# Nanobody mutations at the surface of ribosomal protein bL21

The target is bL21, a protein of the large subunit of the bacterial ribosome. The site is a patch of β-strands and neighboring loops, with exposed backbone and hydrophobic side chains bordered by charged, mostly acidic, residues.

Target sequence: MFAVIKTGGKQYSVTAGDTITVMALEGAAGDKITFDEVLFVGAEGSAKIGAPLVAGASVTGEIAEQARSPKTLSFKKRRRQNSKRKRGHRQDLTIVRITGIEAGA

Starting nanobody (VHH): QLQLVESGGGLVQAGGSLRLSCTASGFSILMGWFRQGPGKEREFVASILSSGGDPYYADSVKGRFTISRDNAKNTLYLQMNSLKSEDTAVYYCAANSRRGVTPLGLEHHYDYWGKGTRVTVSS

Here is the predicted structure of the unmutated complex.
Amino acid sequence: MFAVIKTGGKQYSVTAGDTITVMALEGAAGDKITFDEVLFVGAEGSAKIGAPLVAGASVTGEIAEQARSPKTLSFKKRRRQNSKRKRGHRQDLTIVRITGIEAGA
Amino acid sequence: QLQLVESGGGLVQAGGSLRLSCTASGFSILMGWFRQGPGKEREFVASILSSGGDPYYADSVKGRFTISRDNAKNTLYLQMNSLKSEDTAVYYCAANSRRGVTPLGLEHHYDYWGKGTRVTVSS
């Protein structure tokens, strides 16, 4: 069984046991969480397609780690002289282990 | 607007048992129990998803309390066994209707609340 969830403006195709990295969530490592914006659930011999969400569906997870993204270079353009201006920034991220999928009614 | 009504509170002696009920006016994927003891902040007790699987408990109640729900009746239950004086509190039923991500133990992520039912455990 797999599901497509939407969180932080992004979509993730997940099964139980998967690890995903999402934008920062409140909580500490070990905390249980649920995602309730489920766009699709695929199961043996069936599929539930959201319009836009699958009614009653949810995906459960556990926070594995609170982290920061790797530095990302921002190219605004431009080139100047013989040097490029590097700008690193990081986003707070949460690493989540997917523990289960509830397909809804 | 989801409405939640708790019942089943009362006076019970330490070591005793009590079962709380919460009737909801509609369906919610996530429901839970919180409690507020005298002079304390409201704290998480237990939560359960509509599937009824994988209920989640605060450490202070594990092994003594059992959360369950009956989706056909839109009713949430809390079976409380081996009660201690520390369990004296007003018990609140809670549910969320937010779309998104909910940390199960954090009260500000629950949008609907009942008025509470009082449980007093005498020694």
């Amino acid at each position: 069984m797999f599901a497509v969830i939407k969180t932080g403006g992004k979509q993730y195709s997940v099964t139980a046991g998967d690890t995903i990295t999402v934008m920062a969530l409140e909580g500490a490592a070990g905390d249980k969480i649920t995602f309730d914006e489920v766009l699709f659930v695929g199961a043996e011999g069936s599929a539930k397609i959201g319009a836009p969400l699958v009614a009653g569906a949810s995906v459960t997870g556990e926070i594995a780690e609170q982290a920061r993204s790797p530095k990302t270079l921002s190219f605004k353009k431009r080139r100047r002289q013989n040097s490029k201006r590097k700008r690193g920034h990081r986003q707070d991220l949460t690493i989540v282990r997917i523990t289960g999928i509830e397909a809804g009614a | 607007q989801l409405q939640l009504v708790e019942s089943g509170g009362g006076l019970v002696q330490a070591g005793g048992s009590l079962r709380l009920s919460c009737t909801a006016s509609g369906f919610s994927i996530l429901m839970g129990w919180f409690r507020q003891g005298p002079g304390k902040e409201r704290e998480f007790v237990a939560s359960i998803l509509s599937s009824g699987g994988d209920p989640y408990y605060a450490d202070s109640v594990k092994g003594r309390f059992t959360i369950s729900r009956d989706n056909a009746k839109n009713t949430l239950y809390l079976q409380m066994n081996s009660l201690k004086s520390e369990d004296t509190a007003v018990y609140y039923c809670a549910a969320n209707s937010r779309r998104g991500v909910t940390p199960l133990g954090l009260e500000h992520h629950y949008d609907y609340w009942g008025k509470g039912t009082r449980v007093t455990v005498s020694s």

Numbering is sequential along each chain and follows no antibody scheme. In the starting model, binder residues 100 to 104, in CDR3, run alongside target residues K32 to D36. Later CDR3 residues meet target E26, while the CDR2 region reaches target K32 and E102.

All structures and outcomes here are computed predictions, untested by experiment. Every mutation is in the binder, and each mutant is compared with the parent sequence, meaning the best design up to that point.

## 1. G100N

G100N is predicted to bind worse. In the parent sequence, this CDR3 glycine hydrogen-bonds through its backbone to target D36, whereas the mutant has no reliably modelled position on the target. Glycine may allow a close approach or a backbone shape that asparagine makes harder.

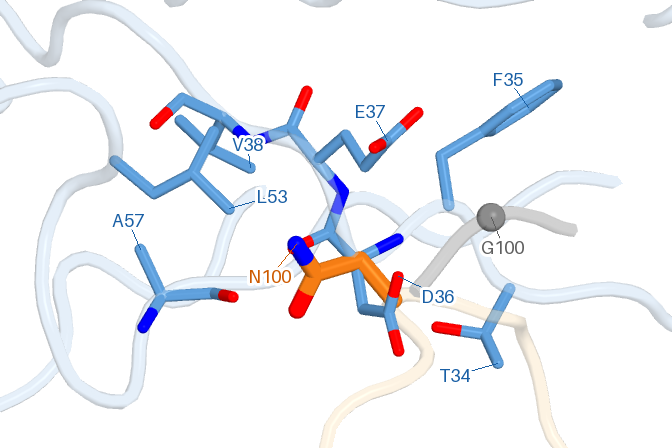
G100N laid onto the parent's pose near target T34 to V38, with the old residue in gray, the new one in orange and target residues in blue. Each close-up shows one of several predicted models, with close polar atoms joined by dashes; the text goes by what most predictions agree on, which may be fewer bonds.

## 2. L104E

The calculation disfavors L104E. The CDR3 leucine pairs its backbone with that of target K32 and rests against target K32, I33 and T34. With glutamate, the binding mode is uncertain. Even beside a lysine, a carboxylate probably suits this snug position less well than a nonpolar group.

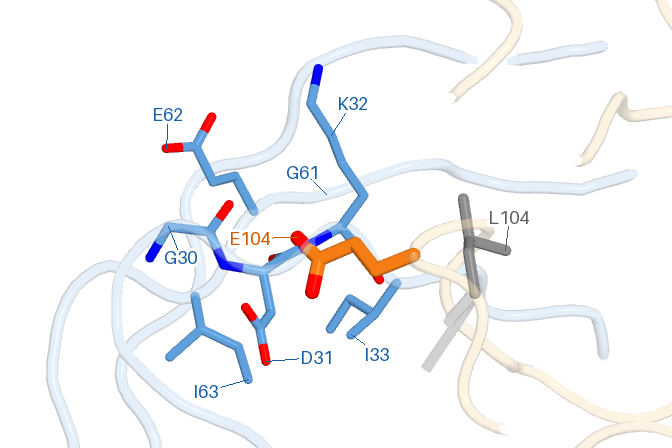
L104E laid onto the parent's pose beside target D31, K32, I33 and I63.

## 3. V101N

V101N is expected to be a weaker binder. Valine sits in a hydrophobic cluster formed by target L25, I33 and F35, and the mutant yields no trustworthy complex. Asparagine is similar in size, but its amide would likely give up water here without finding good hydrogen-bond partners.

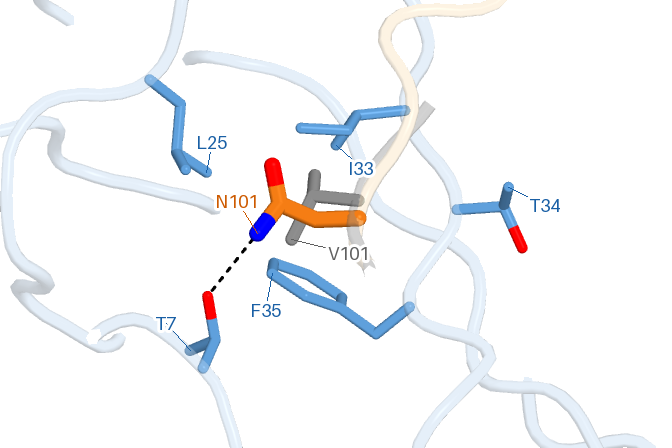
V101N among target L25, I33 and F35.

## 4. N96Y/R99N

The double mutant N96Y/R99N is predicted to bind worse. N96, early in CDR3, has no consistent target contact, while binder R99 lies against target E37 and L53. Neither replacement can be placed with confidence. Losing the long arginine may matter, or tyrosine may disturb the loop; the effects cannot be separated.

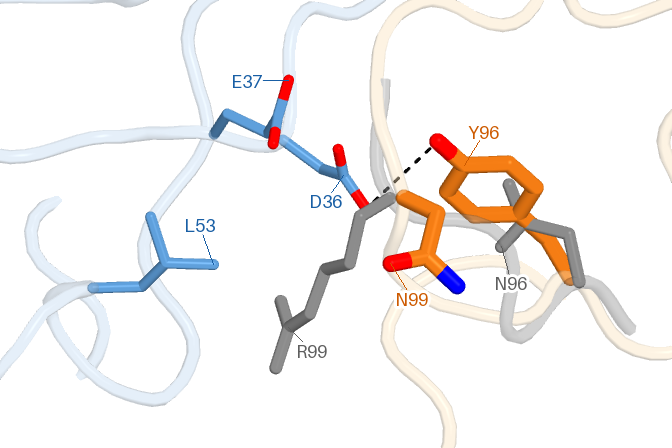
N96Y/R99N with target D36, E37 and L53.

## 5. R99Y

R99Y is disfavored by the calculation. Arginine's contact with target E37 and L53 gives way to a poorly defined complex. Tyrosine could offer nonpolar surface to the leucine, but, like asparagine in mutant 4, it lacks the positive charge that may suit this acidic loop.

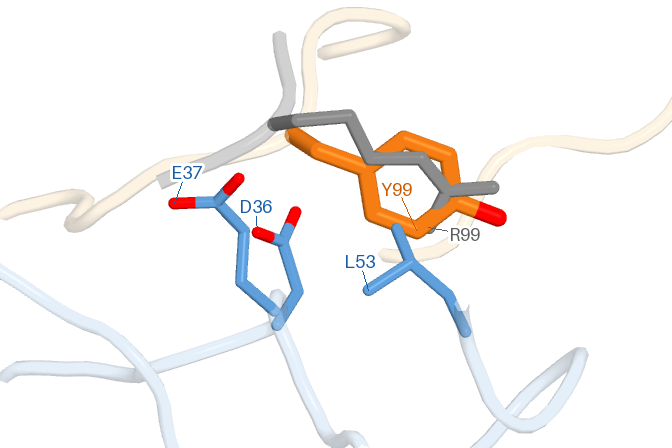
R99Y next to target D36, E37 and L53.

## 6. S51T

S51T is predicted to bind better. In CDR2, serine simply touches target E102, whereas threonine hydrogen-bonds to it. The added methyl group may help orient the hydroxyl toward the carboxylate. Elsewhere, binder R98 gains contact with target L53, and binder P103 loses contact with target E26. S51T joins the parent sequence.

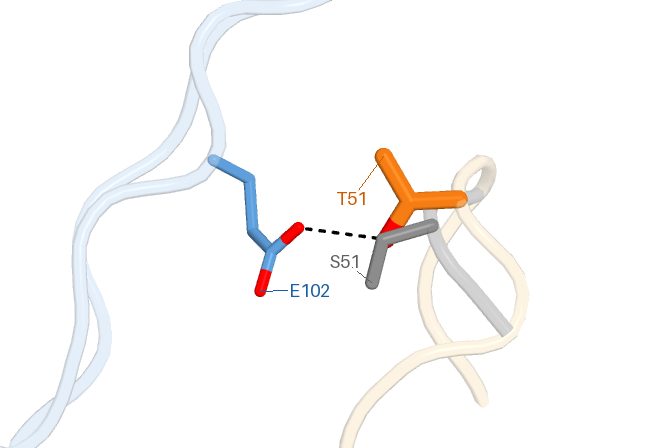
S51T beside target E102.

## 7. F27T/G100L

F27T/G100L is expected to be a much weaker binder. In the parent, F27 of CDR1 touches target G56, and the backbone of binder G100 bonds to target D36. No dependable arrangement emerges for the mutant. Crowding at position 100 would agree with G100N, although removing the aromatic ring may also contribute.

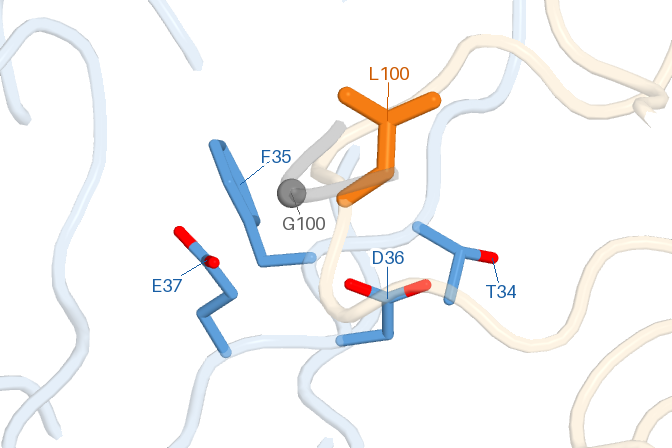
G100L laid onto the parent's pose alongside target T34 to E37.

## 8. V101P

The calculation strongly disfavors V101P. Valine contacts target L25 and F35 in the current parent, and the proline mutant cannot be positioned reliably. Proline restricts the backbone and lacks an amide hydrogen, so it may distort the paired stretch of CDR3 while also fitting the hydrophobic cluster poorly.

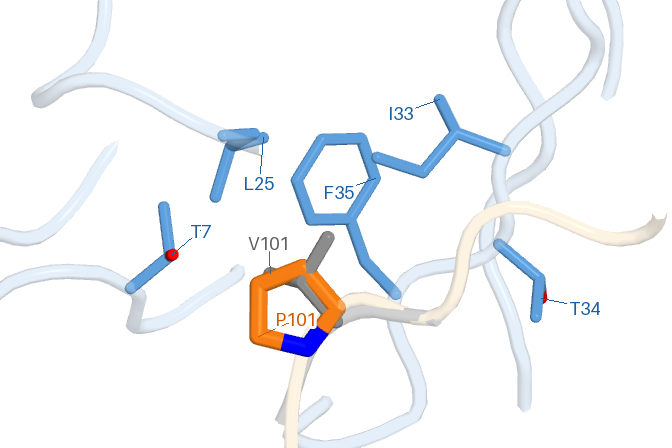
V101P facing target L25, I33 and F35.

## 9. T102V

T102V is predicted to bind far worse. Binder T102 pairs backbone to backbone with target T34, and valine leaves the interface unresolved. That contact alone does not explain the result, since valine has the same backbone groups and nearly the same shape. The threonine hydroxyl may help support the loop.

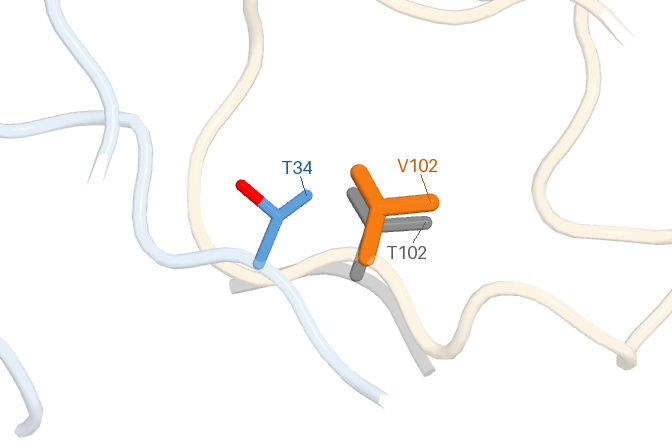
T102V opposite target T34.

## 10. T51Q/R98M

A much weaker binder is expected from T51Q/R98M. Binder T51 hydrogen-bonds to target E102, while binder R98 bonds to the backbone of target D36 and leans on target D36 and L53. The mutant's placement is uncertain. Glutamine may be too long, and methionine lacks arginine's side-chain donors, so either could be responsible.

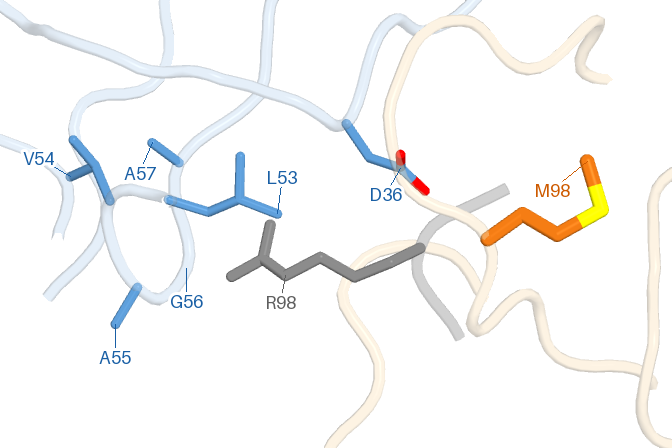
R98M laid onto the parent's pose near target D36 and L53 to A57.

## 11. I29T/Y56A

I29T/Y56A is heavily disfavored by the calculation. I29 in CDR1 touches target G56, and Y56, at the edge of CDR2, lies against target K32. The mutant has no convincing bound structure. Both mutations remove nonpolar surface that may brace the nanobody beside CDR3, and their separate shares are unknown.

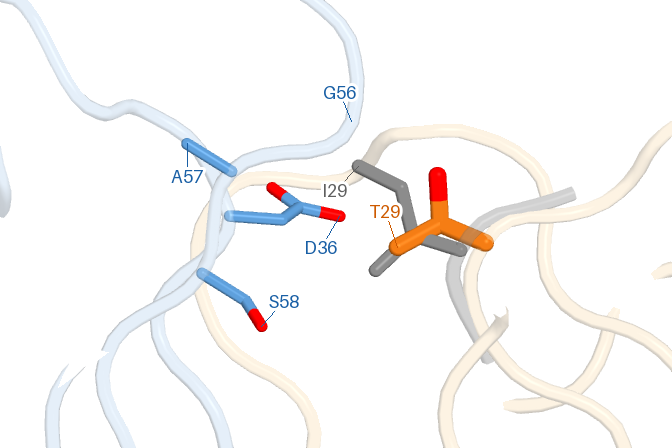
I29T near target D36, G56, A57 and S58.

## 12. R98G/H108R

R98G/H108R is predicted to bind much worse. The parent uses R98 against target D36 and L53, and H108 to touch and hydrogen-bond to target E26. The new contacts cannot be assigned reliably. Arginine at 108 could in principle pair with the glutamate, but it may fit poorly, or glycine at 98 may remove needed support.

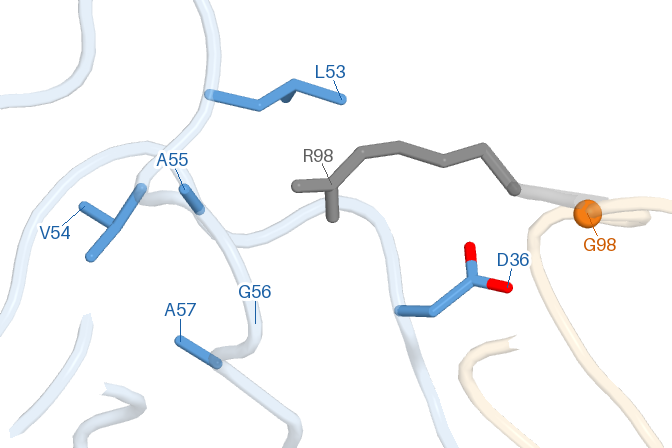
R98G with target D36 and L53 to A57.

## 13. Y56D

Y56D is expected to be a far weaker binder. The tyrosine rests on target K32, and with aspartate the model settles on no clear complex. An opposite charge looks attractive here, but much of a lysine is hydrocarbon, which a broad ring probably covers better than a short carboxylate can.

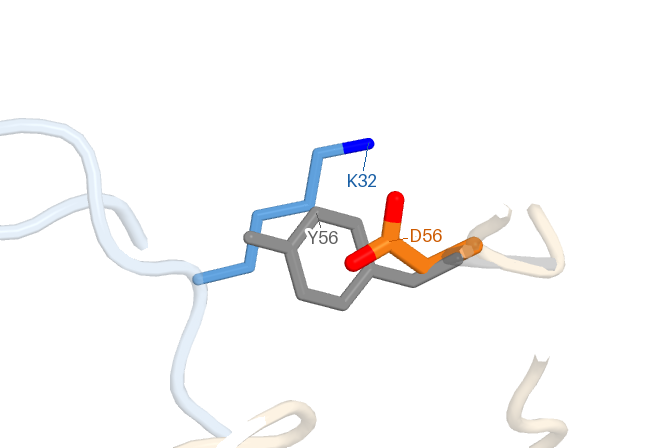
Y56D beside target K32.

## 14. R98K

R98K is predicted to bind far worse. Arginine contacts target L53 and D36, hydrogen-bonding to the latter's backbone, while the lysine mutant lacks a credible docking geometry. Positive charge alone thus seems insufficient. The reach and flat, donor-rich guanidinium group of arginine may be what counts, consistent with the methionine and glycine double mutants.

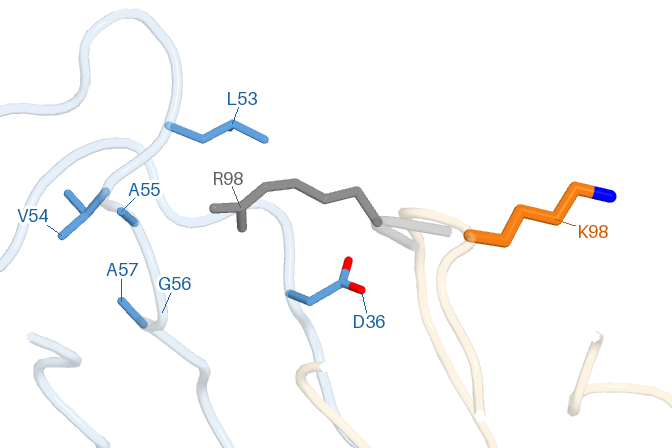
R98K near target D36 and L53 to A57.

## 15. T102Q

The calculation strongly disfavors T102Q. The parent's backbone pairing with target T34 is replaced by an ill-defined interface. Glutamine is polar but lacks threonine's β-branch, and valine in mutant 9 is branched but nonpolar. The position may need both properties, though the contacts do not show why.

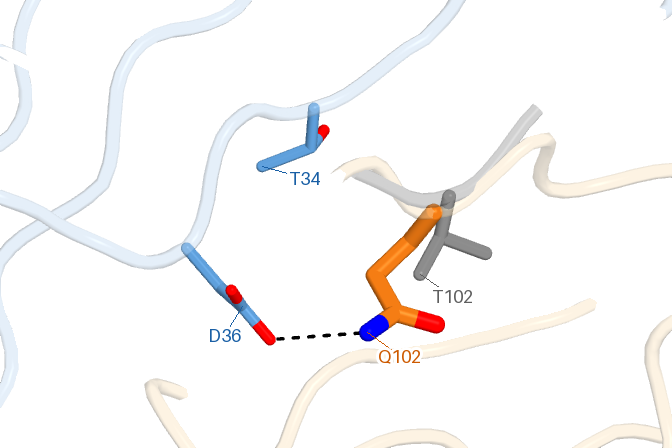
T102Q with target T34 and D36.

## 16. L104E

L104E, now in the parent carrying S51T, is expected to be a much weaker binder. Leucine still pairs with the backbone of target K32 and touches target K32 and I33, and glutamate again gives no reliable complex. The agreement with mutant 2 suggests that negative charge is poorly accommodated here in either background.

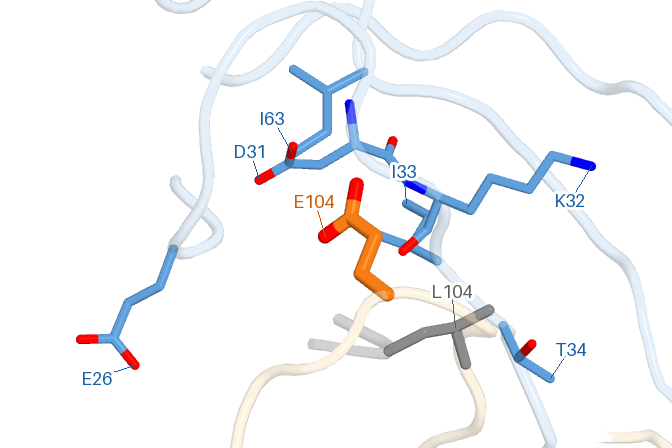
L104E laid onto the S51T parent's pose near target D31 to T34 and I63.

## 17. P55T/P103N

P55T/P103N is favored by the calculation. In CDR3, P103 only touches target I33. Asparagine keeps that contact, hydrogen-bonds to the backbone of target E26, and both touches and hydrogen-bonds to target D31. Position 55 in CDR2 has no persistent target contact before or after.

Elsewhere, binder L49 now meets target T34, and binder D54 comes close to the like-charged target E102. The asparagine's new bonds are a plausible source of the gain, but removing either proline could also relax its loop, and neither mutation is tested alone. Both enter the parent sequence.

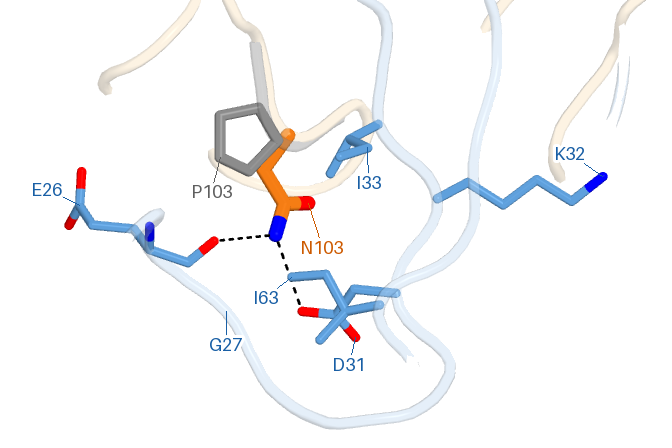
P103N among target E26, D31 and I33.

## 18. L104W

L104W is expected to be a stronger binder. Tryptophan preserves leucine's backbone pairing with target K32 and its contact with target K32, I33 and T34, and adds a hydrogen bond to T34. Unlike glutamate, it offers a broad, uncharged surface with a hydrogen-bond donor, which may suit this partly polar strand.

CDR2 contacts shift too. Binder D54 trades its proximity to target E102 for a salt bridge with target K32, and the backbone of binder T55 bonds to the same lysine. Binder L49 loses contact with target T34, and binder S50 loses a hydrogen bond to the backbone of target G56. L104W is carried forward.

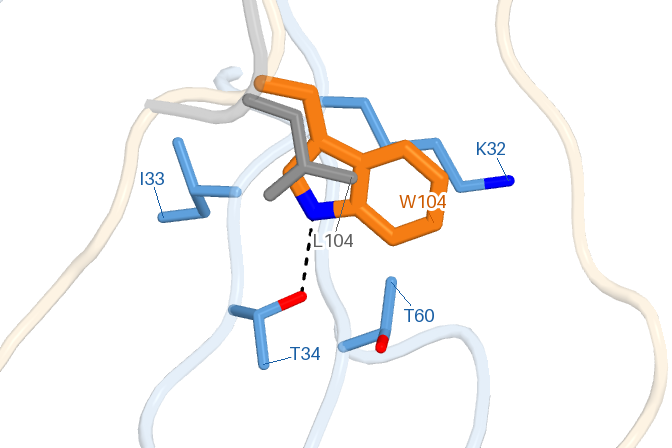
L104W against target K32, I33, T34 and T60.

## 19. L106H

L106H is predicted to bind much worse. This CDR3 leucine lies against target E26, whereas histidine only grazes target G27 and D31. Binder H108 gains packing against target E26, apparently without making up the loss. Leucine may cover the glutamate's hydrocarbon stem better than the flat, more polar imidazole does.

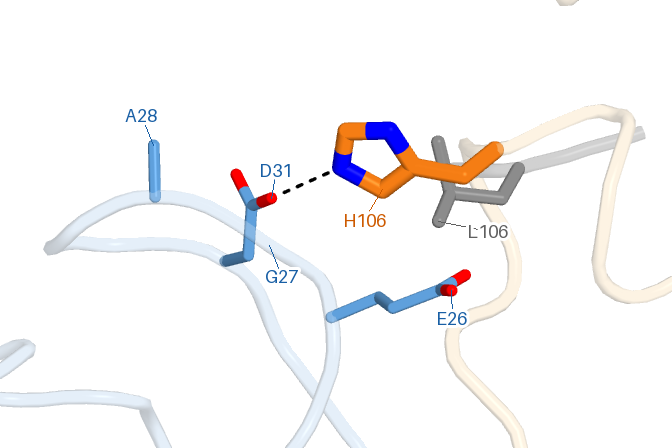
L106H near target E26, G27, A28 and D31.

## The resulting design

The best design overall is mutant 18, which carries S51T/P55T/P103N/L104W. It is predicted to bind far better than the starting nanobody, and its interface is modelled with confidence.

Final sequence: QLQLVESGGGLVQAGGSLRLSCTASGFSILMGWFRQGPGKEREFVASILSTGGDTYYADSVKGRFTISRDNAKNTLYLQMNSLKSEDTAVYYCAANSRRGVTNWGLEHHYDYWGKGTRVTVSS

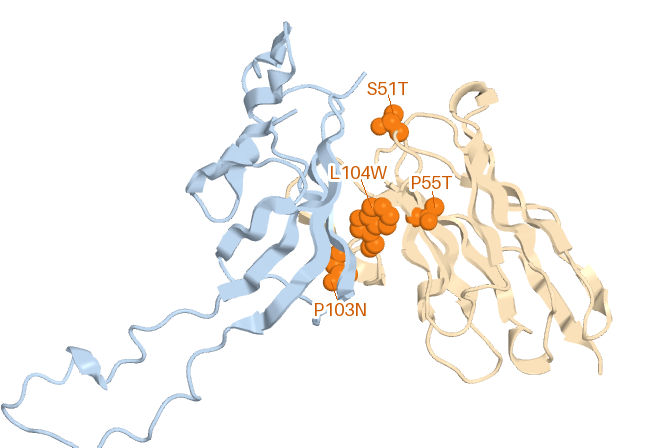
The whole final complex, with the target in pale blue, the binder in pale orange and the side chains that differ from the start as orange spheres.

## What this target wants from a binder

The predictions favor a CDR3 that pairs with the target's exposed backbone, with binder positions 100, 102 and 104 bonded to target D36, T34 and K32, respectively. Along this stretch they prefer glycine at 100, hydrophobic valine at 101 against target L25, I33 and F35, threonine at 102, and a large, uncharged tryptophan at 104. Asparagine at 103, favored together with T55, adds hydrogen bonds to target E26 and D31.

Around that core, the favored binder keeps arginines at 98 and 99 near target D36, and offers the small, hydroxyl-bearing T51 to target E102. Binder D54, T55 and aromatic Y56 surround target K32, while binder L106 covers target E26 and binder H108 and H109 hydrogen-bond to it.

The calculations argue against asparagine at 100, asparagine or proline at 101, acidic replacements at 56 or 104, tyrosine at 99 and histidine at 106. They also warn against treating similar residues as interchangeable, since R98K and T102V each bring a large predicted loss.